The target was a bacterial transcriptional regulator: MSSTLEYIEFICNQIDEEWHPSYRKMFGDYFVYIRNKPIILVCDDVAYVKKLPCIASLMKDAESDIPFQGANEWYILDIEDRALVDEVVSALEKVSTVPLKRKRKKTP

The starting binder was a 119-residue nanobody: EVQLVESGGGVVQPGGSLRLSCAASGSISSLNELYWYRQAAGIERELIATILGLGITMYVDSVKGRFTISRDNSENTMYLQMNSLRAEDTGLYYCAARRIIRRGVLHYWGQGTLVTVSS

Predicted structure:
């Protein structure tokens, strides 16, 4: 099954606009992007975030499930808990890969 | 500006294997998201495999279990290992990447490498 566009837009509207939420459909599911980084996976109208150490304490009471066949378990994110969402998004966005500044160039 | 160059395409019989390479002219570690697409004749380009941030890899259902995407930052190269190839896998294979910068996202595309699976 797949998530409805209506639900994806609801999720984006629940996220503070300062995070610049957007979404992309991939492989029949959706990713919600936070400052252009894929942070929240949405499958079958359930929001998931990857189990990483930086959010383990925040998500200590969360349920986990496998979002699609072949995946590891992810935390189920309660999108209606705005304070939790903001903290989780902030932590995950920080550990996502970010381009480094341009290296100094040496010439002979 | 990063340039991506694919190699490793060719003609192979059904059931065979090929390994595609995508060499980056800059540092591949600066590329946030890496992709393989394929395009069969008369069909729109299809995303088949990706490496996203946070160590996420995903595949289209038709290639799960047969194809593996990977990257090797020391060789500055992304790979697509294709096993158990089928006639339907015939097409032009493109690598692509996204680099996240402060003001947006930069997109890079290779020129493609042809894979033909025929008996």
């Amino acid at each position: 099954m797949s998530s409805t566009l209506e639900y994806i837009e609801f999720i984006c509207n629940q996220i503070d606009e300062e995070w610049h939420p957007s979404y992309r459909k991939m492989f029949g599911d959706y990713f919600v992007y936070i400052r252009n980084k894929p942070i929240i996976l949405v499958c079958d109208d359930v929001a998931y975030v990857k189990k990483l150490p930086c959010i383990a304490s925040l998500m200590k009471d969360a349920e986990s499930d496998i979002p699609f066949q072949g995946a590891n378990e992810w935390y189920i994110l309660d999108i209606e808990d705005r304070a939790l969402v903001d903290e989780v998004v902030s932590a995950l966005e920080k550990v996502s890969t970010v381009p480094l500044k341009r290296k100094r160039k040496k010439t002979p | 500006e990063v340039q991506l160059v694919e190699s490793g395409g060719g003609v192979v019989q059904p059931g065979g294997s090929l390994r595609l390479s995508c060499a980056a002219s800059g540092s591949i570690s600066s590329l946030n998201e890496l992709y393989w697409y394929r395009q069969a004749a008369g069909i729109e380009r299809e995303l088949i495999a990706t490496i996203l941030g946070l160590g996420i890899t995903m595949y289209v259902d038709s290639v799960k279990g047969r194809f593996t995407i990977s990257r090797d930052n020391s060789e500055n190269t992304m790979y697509l290992q294709m096993n158990s190839l089928r006639a339907e896998d015939t097409g032009l294979y493109y690598c692509a990447a996204r680099r996240i910068i402060r003001r947006g996202v930069l997109h890079y595309w290779g020129q493609g490498t042809l894979v033909t699976v025929s008996s």

Residues are numbered sequentially along each chain, not by an antibody scheme. Structures and changes in binding alike were predicted by computer, not measured in the lab.

The site spanned strands, loops and a helical edge of the target. From the binder's CDR2 loop, Leu52, Ile56 and Met58 covered a nonpolar patch formed by target Met26, Phe27, Phe31, Pro38, Phe68 and Trp74. Binder Glu33, in CDR1, paired with target Arg24, while CDR3 lay against target Asn36 and Lys37. Each mutant was made from, and compared with, the incumbent, the best design up to that point.

## Mutant 1: G53P and V105I

Binder Gly53, in CDR2, grazed target Pro38, and Val105, in CDR3, rested on target Asn36. Together, G53P and V105I yielded a tighter predicted binder, which became the incumbent. Pro53 packed against target Pro38 and Ser96, and binder Ile56 gained contact with target Lys50, while Ile105 only brushed Asn36. Proline may have filled a gap and stiffened the loop, although its contribution was not isolated.

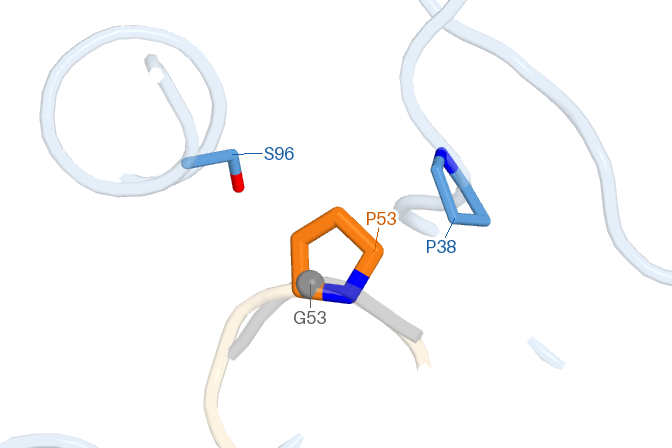
G53P beside target Pro38 and Ser96, with the old side chain gray, the new one orange and target residues blue. Throughout, dashed lines are the polar contacts of just the one model drawn; a bond that most other predictions lack is treated as absent in the text.

## Mutant 2: I100Q and I105L

In CDR3, Ile100 lay against target Asn36 and Lys37, and Ile105 skimmed Asn36. The predicted binding change for I100Q with I105L was negligible, so neither was kept. Gln100 hydrogen-bonded to the backbone of target Arg35 and Leu105 packed against Asn36, but binder Pro53 lost target Ser96. Gains and losses may have cancelled.

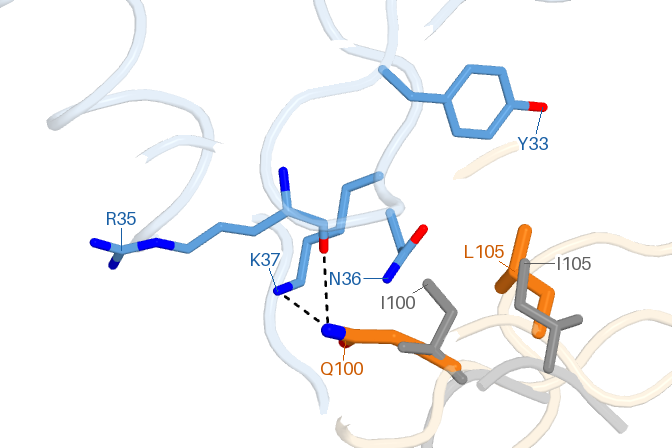
I100Q and I105L with target Tyr33, Arg35, Asn36 and Lys37.

## Mutant 3: L52K and L54H

Binder Leu52 sat against target Met26, Phe31 and Pro38. Its CDR2 neighbor Leu54 touched target Leu52, Val95 and Ser96, and its backbone hydrogen-bonded to target Lys50. The L52K/L54H mutant lost much of its predicted affinity and could not be placed reliably on the target. Charged or polar groups probably suited these largely nonpolar surroundings poorly.

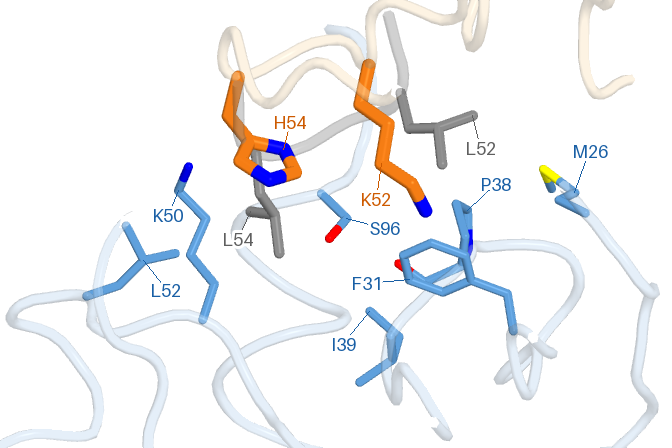
L52K and L54H laid onto the incumbent's pose, near target Met26, Phe31, Pro38 and Leu52.

## Mutant 4: L54R and Y59S

L54R replaced the same leucine beside target Val95, and Y59S removed a CDR2 ring that grazed target Phe27. Predicted binding moved sharply downward, and no dependable pose emerged. Since Tyr59 made so little contact, a long, charged arginine at position 54 was the likelier cause, though the tyrosine might have supported the binder's fold.

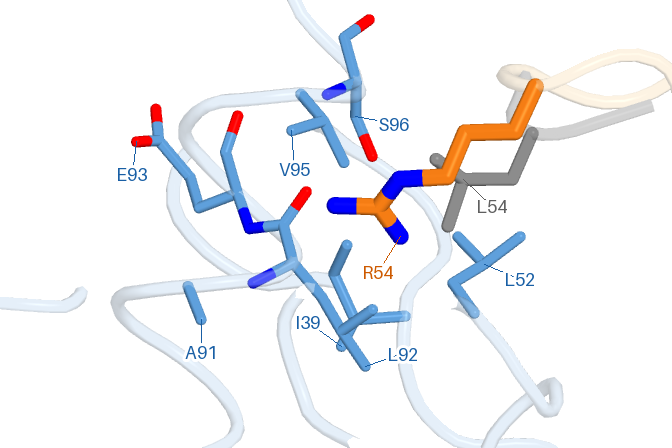
L54R laid onto the incumbent's pose, near target Ile39, Leu52, Leu92 and Val95.

## Mutant 5: E33Y and T50M

Binder Glu33 formed a salt bridge with target Arg24 and a hydrogen bond with target Tyr33, while Thr50, in CDR2, leaned on target Phe27. E33Y and T50M were predicted to make the nanobody bind far worse. Its position became uncertain. Tyrosine could not supply the negative charge, and methionine may have crowded Phe27.

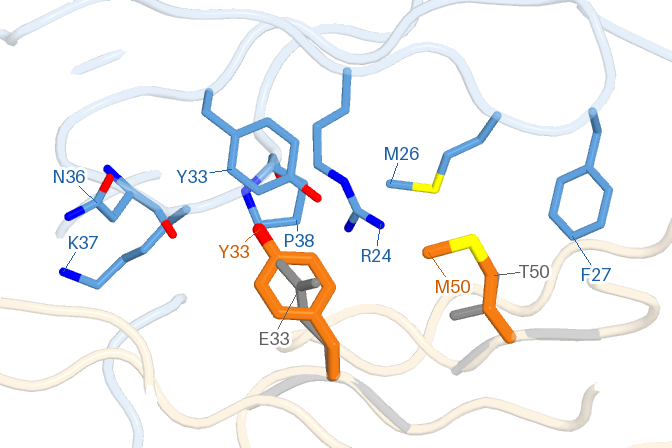
E33Y and T50M laid onto the incumbent's pose, near target Arg24, Phe27 and Tyr33.

## Mutant 6: S30G and I56L

Ser30, in CDR1, brushed target Val98, and binder Ile56 contacted target Phe31, Lys50 and Trp74. S30G with I56L yielded a far looser predicted binder. Leu56 kept both aromatic contacts but lost Lys50, Gly30 had no steady partner, and binder Pro53 lost target Ser96. Isoleucine's branching may have fitted better, or glycine may have loosened CDR1.

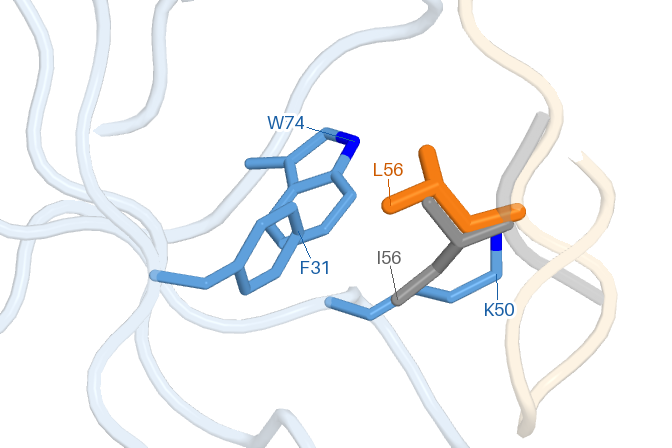
I56L with target Phe31, Lys50 and Trp74.

## Mutant 7: L52H and G55P

L52H altered the leucine on target Met26, Phe31 and Pro38, and G55P a CDR2 glycine whose backbone hydrogen-bonded to target Lys50. The computed change in binding was a large decrease, with no settled pose. Histidine may have been too polar for the patch, and proline may have distorted the turn.

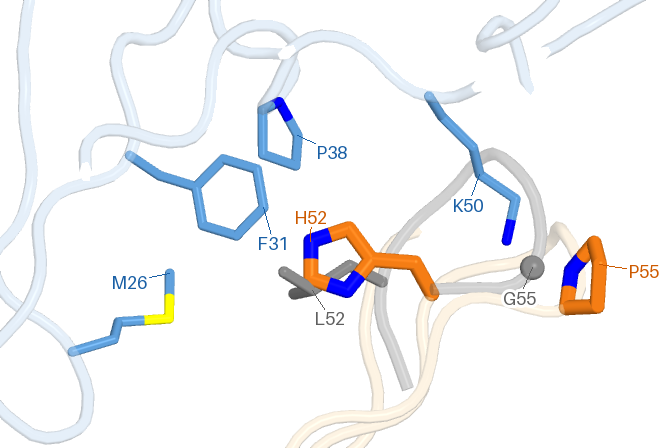
L52H and G55P laid onto the incumbent's pose, near target Met26, Phe31, Pro38 and Lys50.

## Mutant 8: T57I and I100V

Thr57, in CDR2, lightly touched target Phe68, and binder Ile100 rested on target Asn36 and Lys37. The T57I/I100V mutant gained predicted affinity and became the incumbent. Ile57 still only grazed Phe68, and the smaller Val100 kept Asn36 alone. These contacts did not explain the gain.

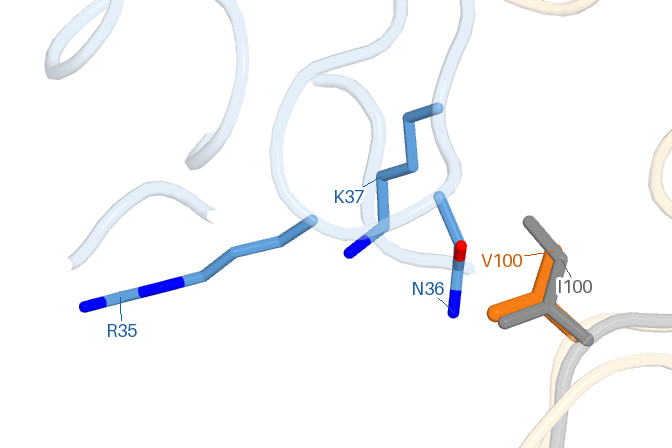
I100V with target Arg35, Asn36 and Lys37.

## Mutant 9: E33Q and R99W

E33Q neutralized the partner of target Arg24, and R99W replaced a CDR3 arginine with no steady target contact. The direction of predicted binding was steeply downward, and the pose was unresolved. Glutamine has nearly the shape of glutamate, so this result and mutant 5 suggested that the charge mattered, although the bulky tryptophan could have contributed.

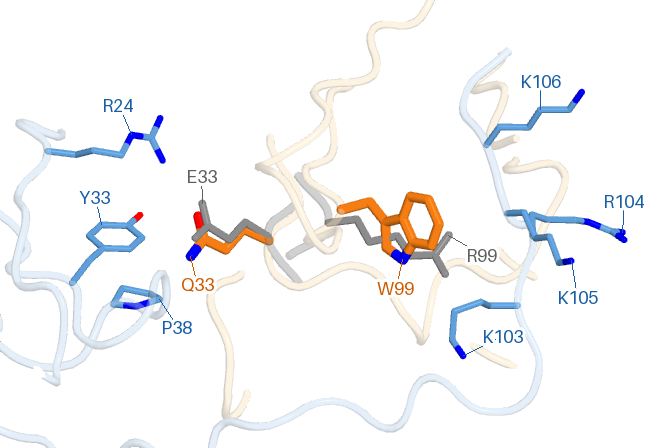
E33Q and R99W laid onto the incumbent's pose, with target Arg24, Tyr33 and Lys103 through Lys106.

## Mutant 10: G26W and M58A

Gly26, in CDR1, had no lasting target contact, whereas binder Met58 lay among target Phe27, Phe31 and Phe68. G26W and M58A made the nanobody bind worse in the prediction. Ala58 lost Phe31, Trp26 found no partner, and the pose shifted. Alanine probably left the aromatic cluster underfilled.

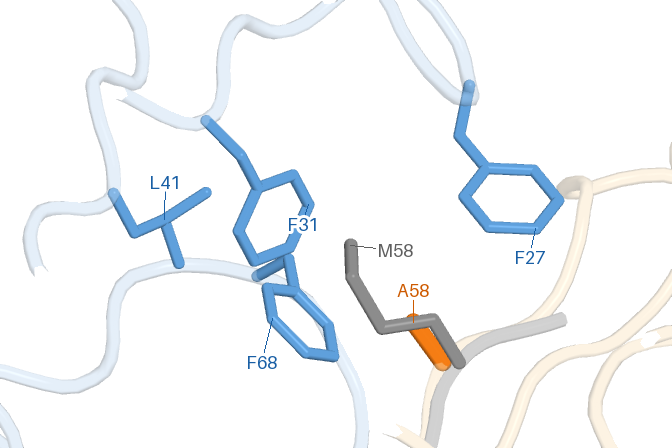
M58A with target Phe27, Phe31, Leu41 and Phe68.

## Mutant 11: G55D and M58A

M58A again shortened the methionine among the three target phenylalanines, now with G55D at a glycine that only grazed target Lys50 in this incumbent. The pair yielded a looser predicted binder. The Asp55 backbone hydrogen-bonded to Lys50, but Ala58 retained only target Phe27. Two losses sharing M58A strengthened the case for a long nonpolar side chain there.

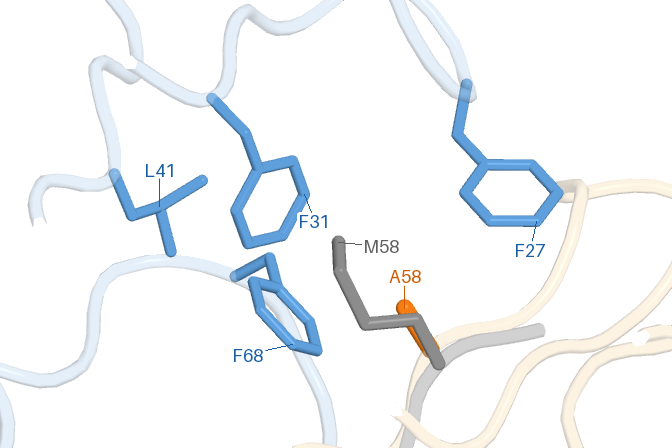
M58A among target Phe27, Phe31, Leu41 and Phe68.

## Mutant 12: M58T and R98E

M58T changed that methionine again, and R98E reversed the charge of a CDR3 arginine that lay against target Arg24 and hydrogen-bonded to target Tyr33. The predicted change in binding was a large decrease, leaving no trustworthy pose. Any relief of repulsion between the arginines was apparently outweighed, perhaps by lost packing at either position.

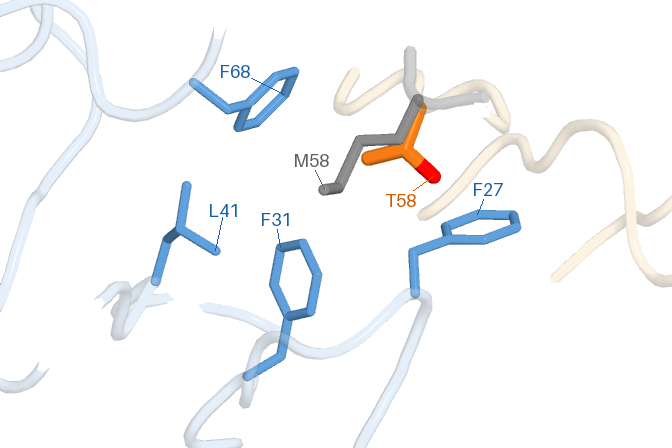
M58T with target Phe27, Phe31, Leu41 and Phe68.

## Mutant 13: L54M and G104L

Binder Leu54 touched target Leu52, Val95 and Ser96, and Gly104, in CDR3, skimmed target Asn36. The L54M/G104L mutant gained predicted affinity, and both mutations were carried forward. Met54 gave up Ser96 but kept the other two, reached target Ile39 and Leu92, and hydrogen-bonded through its backbone to target Lys50. Leu104 made no steady contact. Methionine's longer, flexible chain offered a plausible explanation, though neither mutation was tested alone.

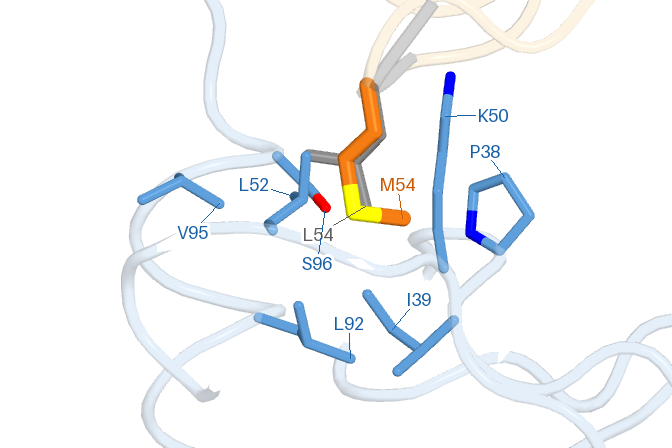
L54M with target Ile39, Lys50, Leu52, Leu92 and Val95.

## Mutant 14: S29F and L52Y

Ser29, in CDR1, grazed target Val98, and binder Leu52 still sat on target Met26, Phe31 and Pro38. With S29F and L52Y, predicted binding went far downward, and the binder could not be placed with confidence. Tyrosine may have been too large for the leucine's space, though Phe29 could also have been responsible.

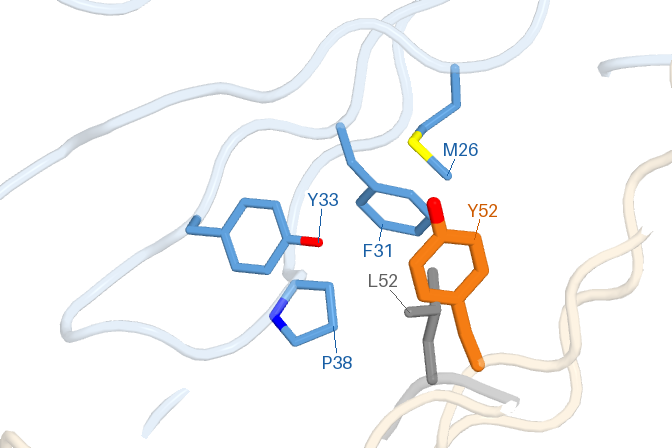
L52Y with target Met26, Phe31, Tyr33 and Pro38.

## Mutant 15: I56D and I105H

Binder Ile56 lay against target Phe31, Lys50 and Trp74, and binder Ile105 against target Asn36. I56D and I105H were predicted to make the nanobody bind much worse, with no reliable pose. Despite the nearby lysine, burying aspartate against two aromatic rings was probably costly. The histidine's share remained unknown.

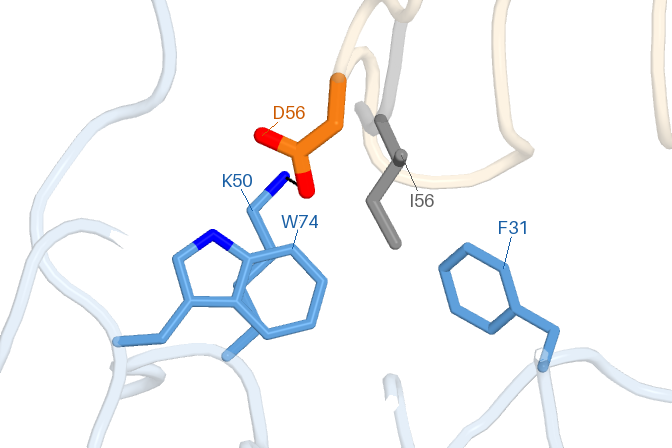
I56D with target Phe31, Lys50 and Trp74.

## Mutant 16: L31F and L52F

L31F changed a CDR1 leucine that brushed target Val98, and L52F the leucine on target Met26, Phe31 and Pro38. They yielded a much looser predicted binder. Phe52 kept all three partners, while binder Phe31 had no steady one. Binder Arg98 gained a hydrogen bond to the backbone of target Asn36, but binder Glu33, Pro53 and Met54 lost target Pro38, Ser96 and Ile39, respectively. The larger ring at position 52 may have propped the surfaces apart.

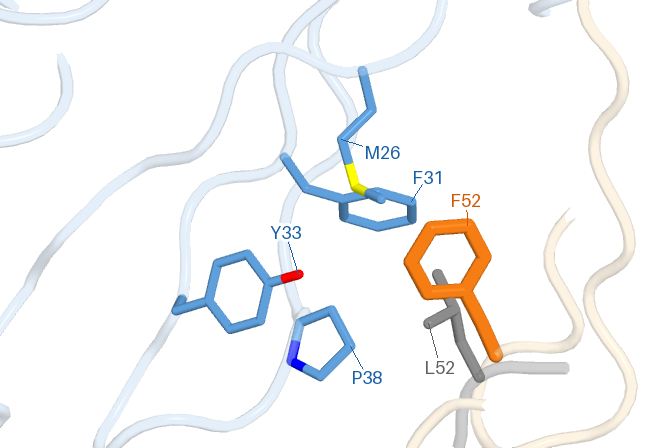
L52F with target Met26, Phe31, Tyr33 and Pro38.

## Mutant 17: S29F and N32T

In CDR1, Ser29 lightly touched target Val98, and Asn32 grazed target Ser96 and Val98. The S29F/N32T mutant lost a great deal of predicted affinity. Phe29 just reached target Lys103, and Thr32 had no steady partner. Such small contact changes did not account for the loss, which may have reflected an altered loop shape.

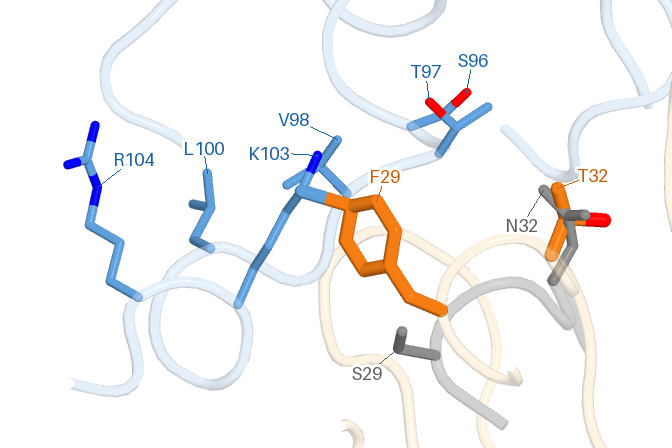
S29F and N32T with target Ser96, Thr97, Val98 and Lys103.

## Mutant 18: M54N and V100Q

Binder Met54 nestled among target Ile39, Leu52, Leu92 and Val95, and binder Val100 rested on target Asn36. The computed binding change for M54N with V100Q was a steep decrease, and the pose was uncertain. Gln100 had been tolerated in mutant 2, so the likelier cause was a short, polar asparagine in a hydrophobic pocket.

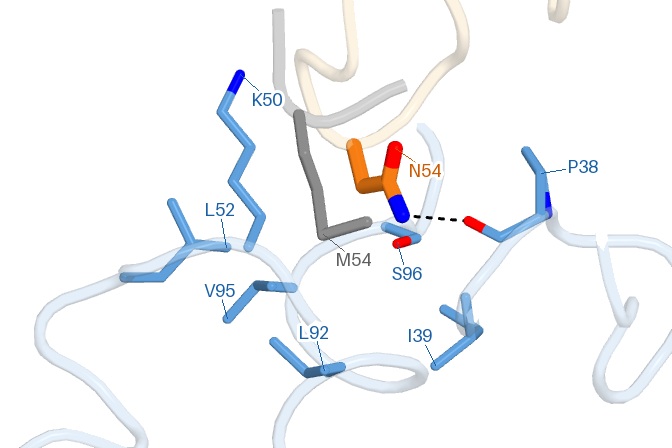
M54N with target Ile39, Leu52, Leu92 and Val95.

## Mutant 19: R99T and V100H

In CDR3, Arg99 now grazed target Leu100, and binder Val100 packed against target Asn36. R99T and V100H were predicted to make the nanobody bind worse. Thr99 made no steady contact, His100 only brushed Asn36, and binder Glu33 lost target Pro38. Looser packing was a possible cause.

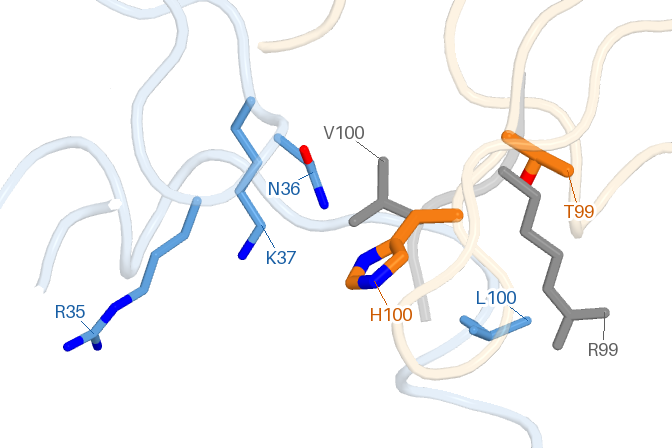
R99T and V100H with target Arg35, Asn36, Lys37 and Leu100.

## The final design and the target's preferences

The best design was mutant 13, which carried G53P, L54M, T57I, I100V, G104L and V105I. Its interface was modelled with confidence, and it was predicted to bind far better than the starting nanobody.

Its sequence was: EVQLVESGGGVVQPGGSLRLSCAASGSISSLNELYWYRQAAGIERELIATILPMGIIMYVDSVKGRFTISRDNSENTMYLQMNSLRAEDTGLYYCAARRVIRRLILHYWGQGTLVTVSS

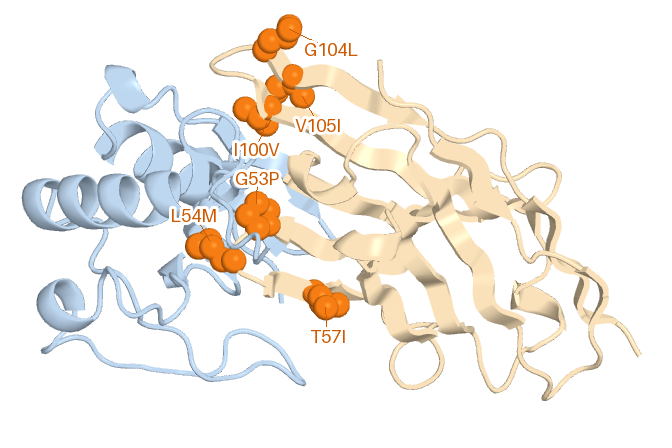
The final complex, with the target pale blue, the binder pale orange and side chains that differ from the start as orange spheres.

The predictions favored a closely fitted, nonpolar CDR2. This meant leucine at 52 on target Met26, Phe31 and Pro38, proline at 53 against target Pro38 and Ser96, and methionine at 54 reaching target Ile39 and Leu92. Isoleucine at 56 covered target Phe31 and Trp74, and methionine at 58 filled the phenylalanine cluster, with binder Leu47, Thr50 and Val60 also resting on target Phe27. Beside this core, the favored design held target Arg24 through a salt bridge from binder Glu33 and a hydrogen bond from binder Tyr35. Its CDR3 retained Arg98 and set Val100 and Ile105 against target Asn36, an edge that tolerated some variation.

Because mutations came in pairs, each preference remained an inference. The predictions argued against charged or polar side chains at binder positions 52, 54 and 56, aromatic rings at 52, short side chains at 58, and loss of the negative charge at 33. They also gave no support to leucine at 56 or to changes in CDR1 residues 29 to 32. Hydrophobicity alone appeared insufficient: the favored side chains also matched the size and shape of their sites.